Side-chain edits in a minibinder against a DUF2312 domain-containing protein

The target is a DUF2312 domain-containing protein from Gammaproteobacteria.

Target sequence: MTENERLAERFEELDARISGLEAQLTESTELSIDQTLPEASAIARDLLRAYAEHGGKDMPDTDDLLETQKAFVKGDPSLNAVRDNVRELVYYRNCIDMDRRDALPKAAERMAVRTARHIYLYLRTRAAQEGRLD

Starting binder sequence: MTEGQRKFVVSLIDQAEQYAKEQTKRIPDLLRLLGDPAAYAEKKAAIERFLDLAEFFLDYAEENVEEAEILRARIEEARRQVAEVRRRLAA

The predicted pose of the binder on its target:
């Protein structure tokens, strides 16, 4: 299996995980940030890592989304296109960790899921344009 | 609204506008597929996923920007851009 085939397969796996979260958006009006943020953050982290490692970047051995984001953008300012999206997920985590759920914006639980979808669409499209999926 | 929240809202508007702009560029390629209904439907659905997300970003921005009239005007313009892409997809 080529490196491009591995990346495409990774994107398919992550697409399936995002679809699972998106199903929750259509099934519930009582959704909470605790139900969506952990998986959305893990998906975002895994997307950034997969894209960066395939591009030859030496990524740190961390599970942390913020540290992954910092390494992901290094040497390529155009990847800052998703920085604010990632920082928003980190902000939600910080609100929860600091017991400041009152500081969460409206619909944060839904934005977490949509953010994972956005990062996927951005990175998958970019990888395709760069000839990295065929 | 905090400065961080304001920056995020601005970024969502920018991203929605960029999606509309980028998907507009894909319409000629979509039209080349009119003779292949399965490929056409697949490509059209892919474009629509970007537009659905752009609309969600704009809805979120509008819900969270309550006092900034300049940002509301930007949201309205971005909505017009997204709606134009949808209109062209329906033609």
């Amino acid at each position: 299996m080529t490196e491009n085939e591995r990346l495409a397969e990774r994107f398919e796996e992550l697409d399936a995980r995002i679809s699972g979260l998106e199903a929750q958006l259509t099934e519930s009006t009582e959704l909470s940030i605790d139900q969506t943020l952990p998986e959305a953050s893990a998906i975002a982290r895994d997307l950034l890592r997969a894209y960066a490692e395939h591009g030859g970047k030496d990524m740190p051995d961390t599970d942390d989304l913020l540290e992954t984001q910092k390494a992901f953008v290094k040497g390529d300012p155009s990847l800052n296109a998703v920085r604010d999206n990632v920082r928003e997920l980190v902000y939600y985590r910080n609100c929860i960790d600091m017991d400041r759920r009152d500081a969460l914006p409206k619909a944060a639980e839904r934005m977490a899921v949509r953010t994972a979808r956005h990062i996927y669409l951005y990175l998958r499209t970019r990888a395709a344009q760069e000839g990295r999926l065929d | 609204m905090t400065e961080g929240q304001r920056k995020f809202v601005v970024s969502l508007i920018d991203q929605a506008e960029q999606y509309a702009k980028e998907q507009t560029k894909r319409i000629p390629d979509l039209l080349r597929l009119l003779g292949d209904p399965a490929a056409y439907a697949e490509k059209k659905a892919a474009i629509e996923r970007f537009l659905d997300l752009a609309e969600f970003f704009l809805d979120y921005a509008e819900e969270n920007v309550e006092e900034a009239e300049i940002l509301r005007a930007r949201i309205e313009e971005a909505r017009r851009q997204v709606a134009e892409v949808r209109r062209r997809l329906a033609a």

All structures and binding effects described here are computed rather than measured, and they may be mistaken.

Under F8→Y, the predicted affinity of the binder moves sharply downward from that of the starting design, which remains the current lead. F8, in the binder's first helix, rests against target residues D84, E88 and M111. With tyrosine the binder docks differently, and Y8 lies against the target's L121 and R124 while hydrogen bonding to T125. The original site may have no room or partner for the added hydroxyl.

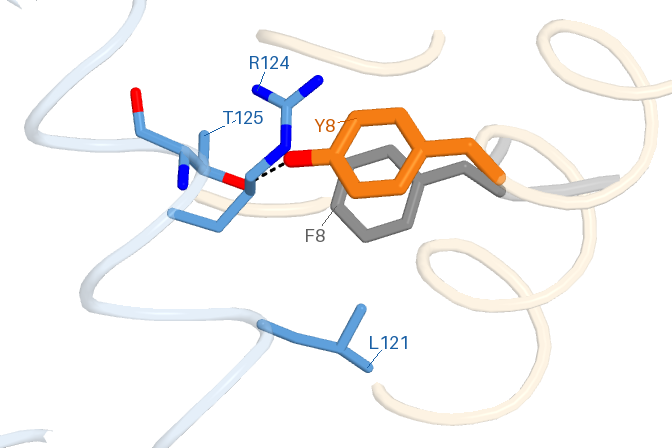
F8→Y with target L121, R124 and T125, the old binder laid onto the new pose; in close-ups the old side chain is gray, the new one orange and target residues blue. The close-ups each come from a single predicted structure, whose polar contacts are dashed; the text counts only contacts that most of the models share.

In the F56→R variant, predicted recognition of the target is much poorer. F56, in the binder's second helix, lies against target R110, M111 and R114, whereas the arginine variant cannot be placed reliably. A long, positively charged side chain is plausibly unwelcome beside the target's own arginines.

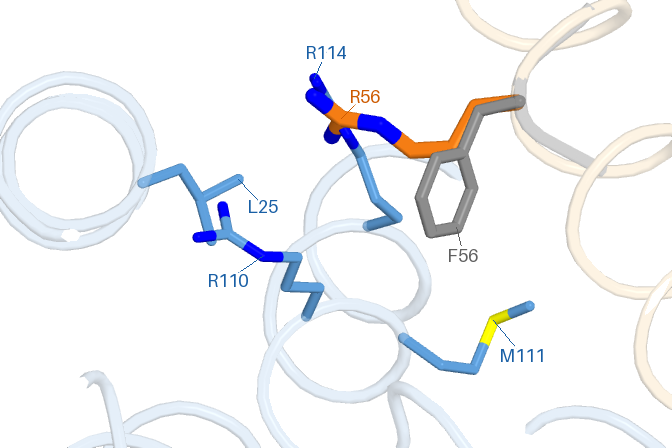
F56→R laid onto the earlier design's pose, with target L25, R110, M111 and R114.

Next to the current lead, the F56→G variant is predicted to bind the target better. Glycine gives up the ring's contacts and only grazes target R114, but binder Y60 gains a hydrogen bond to target E88 and binder N64 settles against target K106. Removing the ring may let this end of the helix seat more comfortably, outweighing glycine's usual cost to helix stability. The edit is kept, and this variant becomes the current lead.

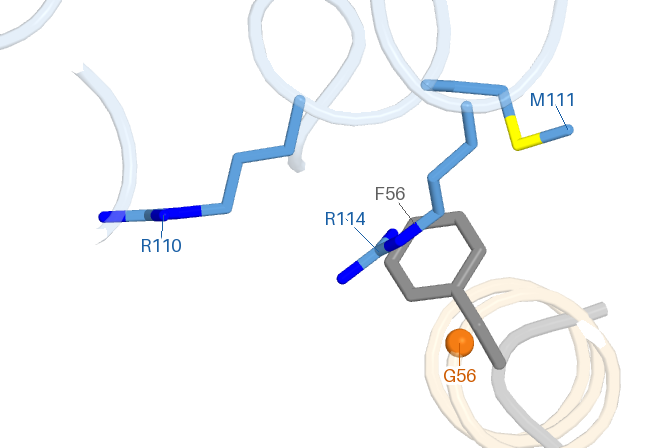
F56→G with target R110, M111 and R114.

Given Y60→W, the model expects greatly diminished binding. Y60, a turn beyond G56 in the binder, hydrogen bonds to target E88 and leans on P105 and M111. Tryptophan is larger and lacks the hydroxyl, but the variant yields no dependable complex, so contacts cannot show whether either difference is responsible.

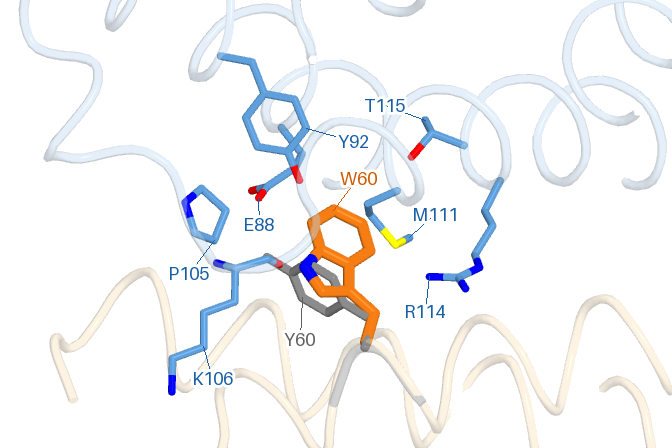
Y60→W laid onto the earlier design's pose, with target E88, Y92, P105, K106, M111, R114 and T115.

Following Q5→L, with the current lead as reference, predicted affinity is roughly maintained. Q5, near the start of the binder's first helix, only brushes P105 in a target loop. Leucine makes fuller nonpolar contact with that proline, while binder Y60 gains a hydrogen bond to target Y92 and contact with A107. These additions bring no evident benefit, and the edit is not retained.

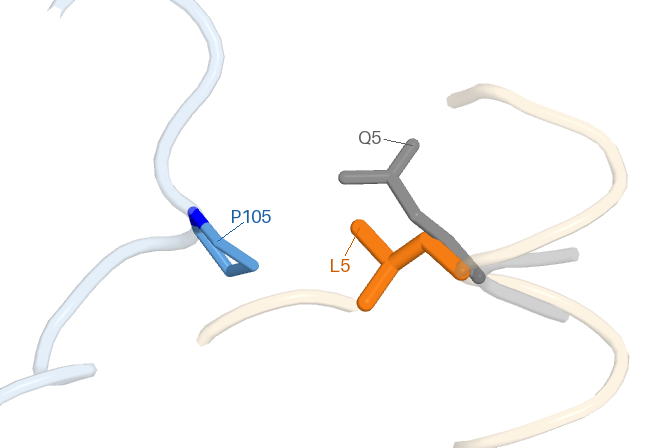
Q5→L with target P105.

Under F8→G, the binder's predicted affinity falls steeply. The ring that covered target D84, E88 and M111 is gone, and no trustworthy binding arrangement emerges. Glycine may also loosen the helix. Together with the tyrosine result, this suggests a site that needs filling and is particular about what fills it.

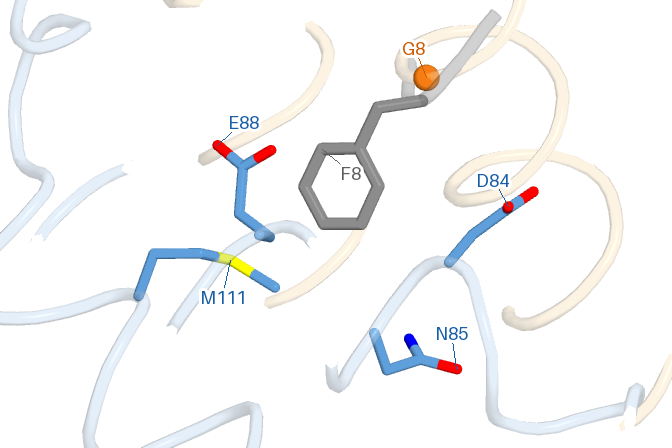
F8→G laid onto the earlier design's pose, with target D84, N85, E88 and M111.

In the D59→E variant, predicted recognition of the target is essentially intact. D59, in the binder's second helix, has no lasting contact with the target, whereas the longer glutamate forms a salt bridge with target R114. Such a pair may do little more than replace interactions with water. The lead keeps aspartate.

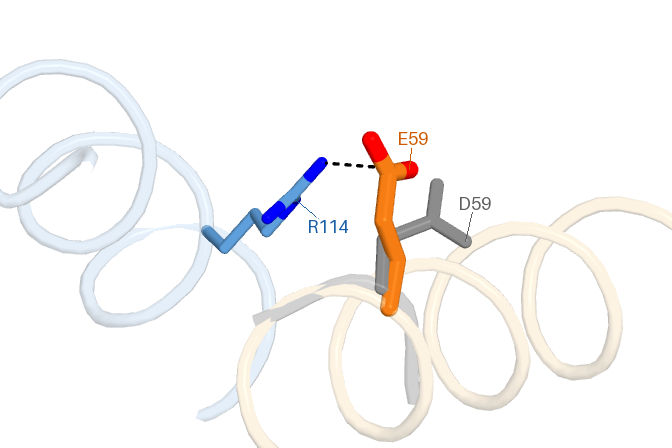
D59→E with target R114.

Compared with the current lead, the A46→L variant is predicted to bind far better. Alanine, earlier in the binder's second helix, makes no consistent contact, while leucine just reaches target L121 and T125. Binder R49 now meets target L121, binder F50 meets T125, and binder S11 hydrogen bonds to D84. Binder L53 and F57 lose contact with target R117 and M111, respectively. Since leucine's own contact is light, the gain probably reflects better seating of the wider interface. The current lead now carries both F56→G and A46→L.

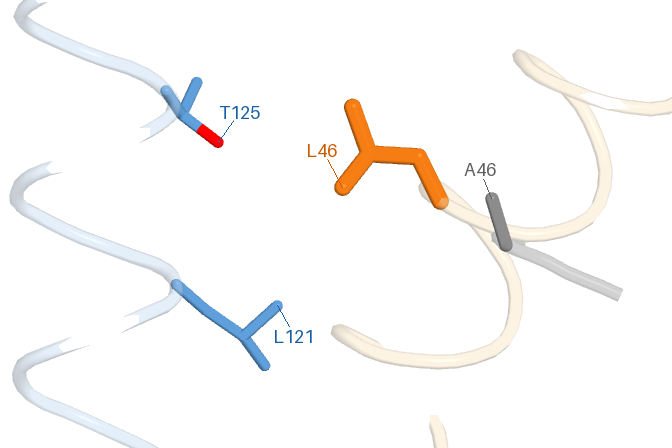
A46→L with target L121 and T125.

Given N64→I, the model expects much weaker binding. N64, toward the end of the binder's second helix, lies against K106 in the target loop and hydrogen bonds to its backbone. Isoleucine's branched, nonpolar side chain cannot make that bond, and the variant finds no convincing placement. The amide may therefore anchor this end of the interface.

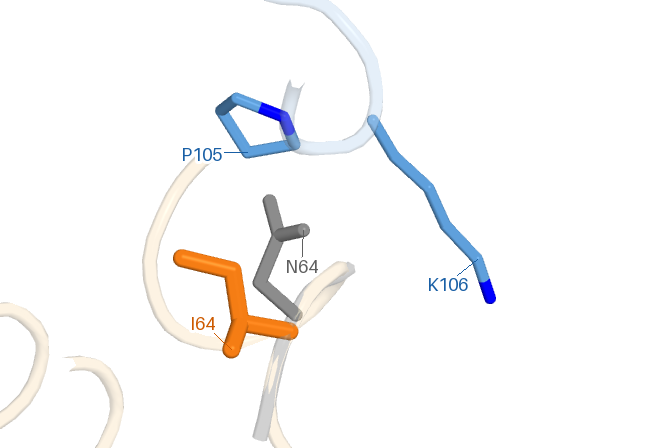
N64→I laid onto the earlier design's pose, with target P105 and K106.

Following G56→Q, predicted affinity decreases greatly relative to the current lead. Glycine sits just within reach of target R114, and with glutamine the position of the binder becomes uncertain. Because glutamine is uncharged, repulsion is unlikely to be the whole difficulty at position 56. Limited space would account for phenylalanine, arginine and glutamine alike.

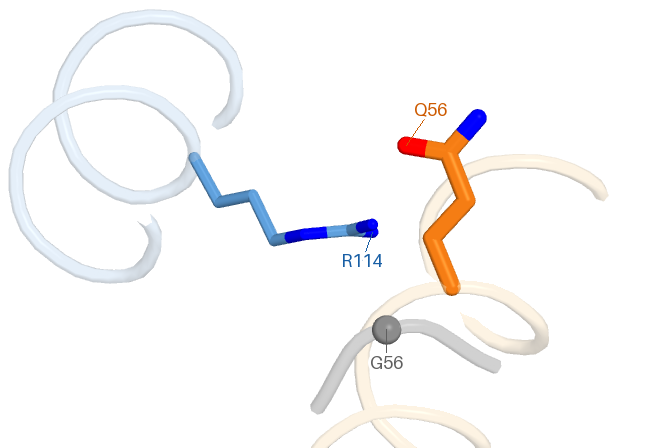
G56→Q with target R114.

Under Q15→M, predicted affinity moves far downward. Q15, in the binder's first helix, hydrogen bonds to target N85, whereas methionine loses that bond and lies against target H118. Binder L12 and F57 gain contact with target M111, and binder L53 with R117, but the bond from binder S11 to target D84 and the contact of binder F50 with T125 disappear. The added contacts apparently cannot replace an amide that helps hold the helix in register.

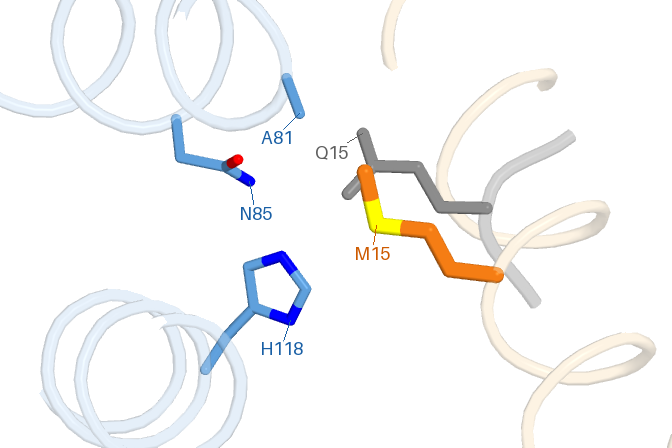
Q15→M with target A81, N85 and H118.

In the L46→S variant, recognition of the target is predicted to be much poorer. The small, polar serine does not maintain leucine's light contact with target L121 and T125. The supporting contacts that binder S11, R49 and F50 gained with leucine vanish, while binder L53 and F57 regain target R117 and M111. This reversal supports the idea that position 46 influences how the whole binder sits.

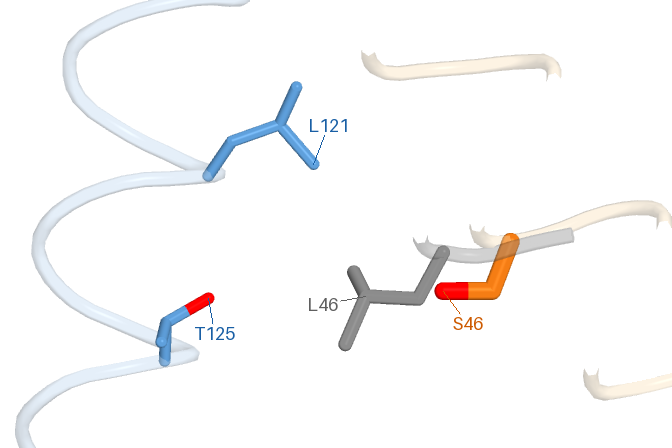
L46→S with target L121 and T125.

Next to the current lead, the G56→F variant is predicted to bind far worse. Where glycine only skims target R114, the restored ring again covers R110, M111 and R114. Binder L12, Q15 and L53 also gain contacts, but binder S11 loses its bond to target D84, binder R49 leaves L121, and binder F57 leaves R114. Even with L46 present, the ring seems to prop the binder out of its preferred position.

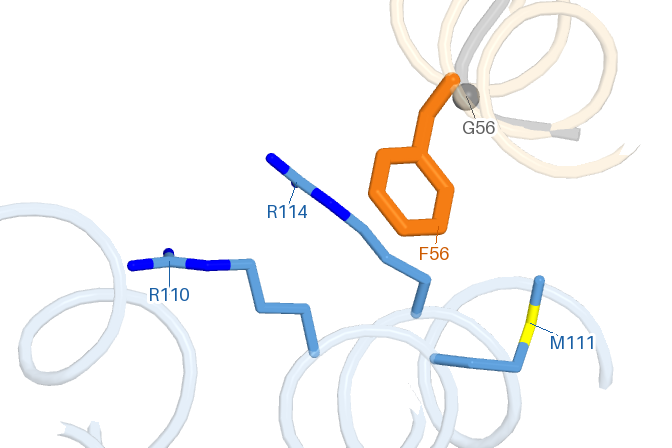
G56→F with target R110, M111 and R114.

Given F57→L, the model expects severely diminished binding. F57, in the binder's second helix, spans target R114 and H118, but leucine retains only H118 and the binder shifts. Binder Y19 now meets target Y122, and binder R26 hydrogen bonds to Q129. Meanwhile, binder F8 loses its contact with target D84, binder S11 its bond to D84, and binder R49 its contact with L121. A broad, flat ring appears to suit the arginine and histidine surface better than a smaller aliphatic group.

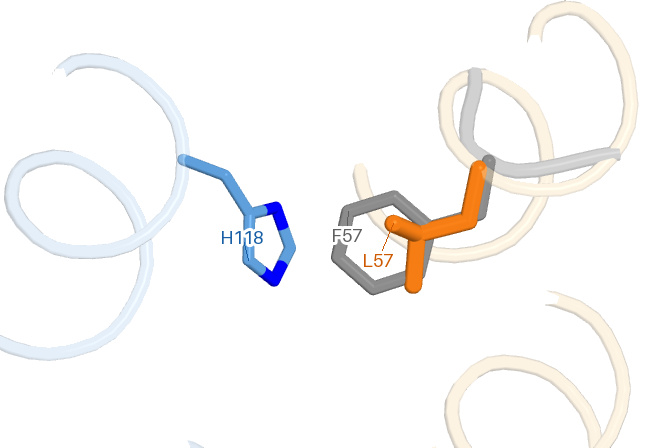
F57→L with target H118, the old binder laid onto the new pose.

Following Y19→L, predicted affinity stays near that of the current lead. Y19, in the binder's first helix, rests against target H118 and hydrogen bonds to it, while leucine has no persistent contact with the target. The tyrosine's interactions thus appear dispensable, although the edit offers no advantage and is not adopted.

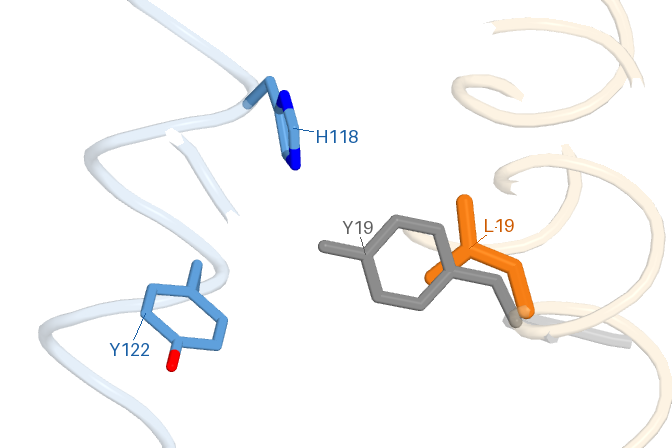
Y19→L with target H118 and Y122.

Under L46→Q, the binder's predicted affinity drops sharply. Glutamine has the length to replace leucine, yet it does not stay against target L121 and T125. Binder L12, Q15 and L53 pick up contacts, but binder S11 again loses its bond to target D84 and binder F50 leaves T125. Taken with alanine and serine, this suggests that position 46 needs both reach and nonpolar character.

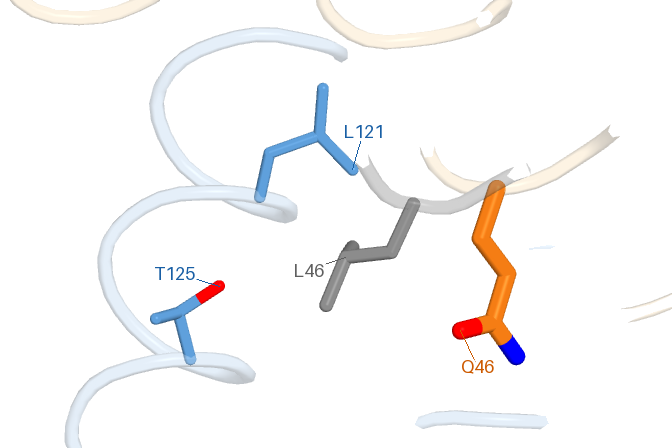
L46→Q with target L121 and T125.

In the Y60→W variant of the lead that contains L46, predicted recognition of the target is about the same. Tryptophan loses tyrosine's bond to target E88, keeps its contacts with P105 and M111, adds A107, and hydrogen bonds to the backbone of K106 and A107. Binder L12 also gains target M111, and binder E63 gains K106. This edit was strongly unfavorable before A46→L, so the leucine may steady the complex enough for the larger ring to find other partners. The lead keeps tyrosine.

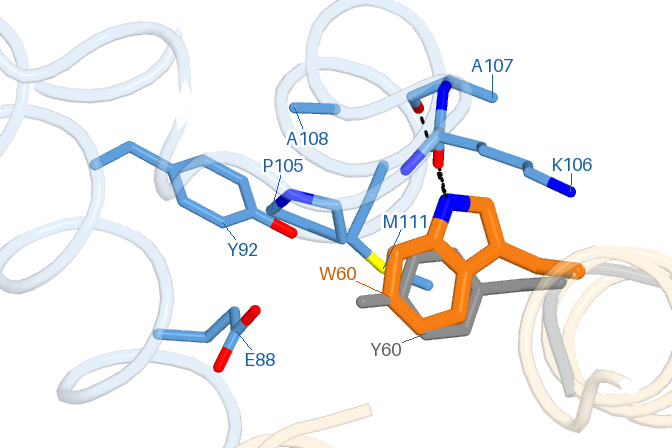
Y60→W with target E88, Y92, P105, K106, A107, A108 and M111.

The best design overall carries F56→G and A46→L. It has a confidently modelled interface and is predicted to bind far better than the starting design.

Final binder sequence: MTEGQRKFVVSLIDQAEQYAKEQTKRIPDLLRLLGDPAAYAEKKALIERFLDLAEGFLDYAEENVEEAEILRARIEEARRQVAEVRRRLAA

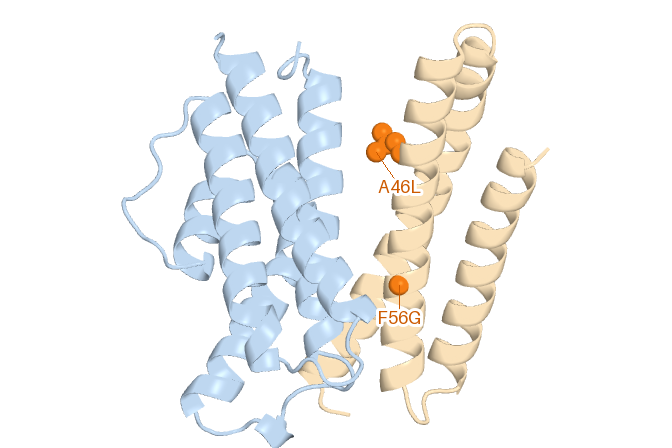
The whole final complex, with the target pale blue, the binder pale orange and the side chains that differ from the start as orange spheres.

The predictions favor a binder whose first helix places phenylalanine at position 8 against target D84, E88 and M111, and a glutamine amide at position 15 for target N85. The hydrogen bond from binder S11 to target D84 accompanies the best design, though serine itself is never varied. On the second helix, they favor leucine at 46 near target L121 and T125, glycine at 56 beside R114, an aromatic ring at 57 across R114 and H118, and asparagine at 64 for the backbone of K106. Binder R49, F50 and L53 line this face but remain untested. At position 60, tyrosine is the safer choice, since tryptophan is tolerated only with L46 present.

The predictions argue against long or bulky side chains at binder position 56, small or polar ones at 46, removing or hydroxylating the ring at 8, replacing the ring at 57 with leucine, and exchanging the amides at 15 and 64 for nonpolar groups. Added contacts at positions 5 and 59 bring no clear predicted gain, and losing those at 19 carries no clear cost. On this target, how well the binder's helices seat together appears to matter more than how much surface any one side chain touches.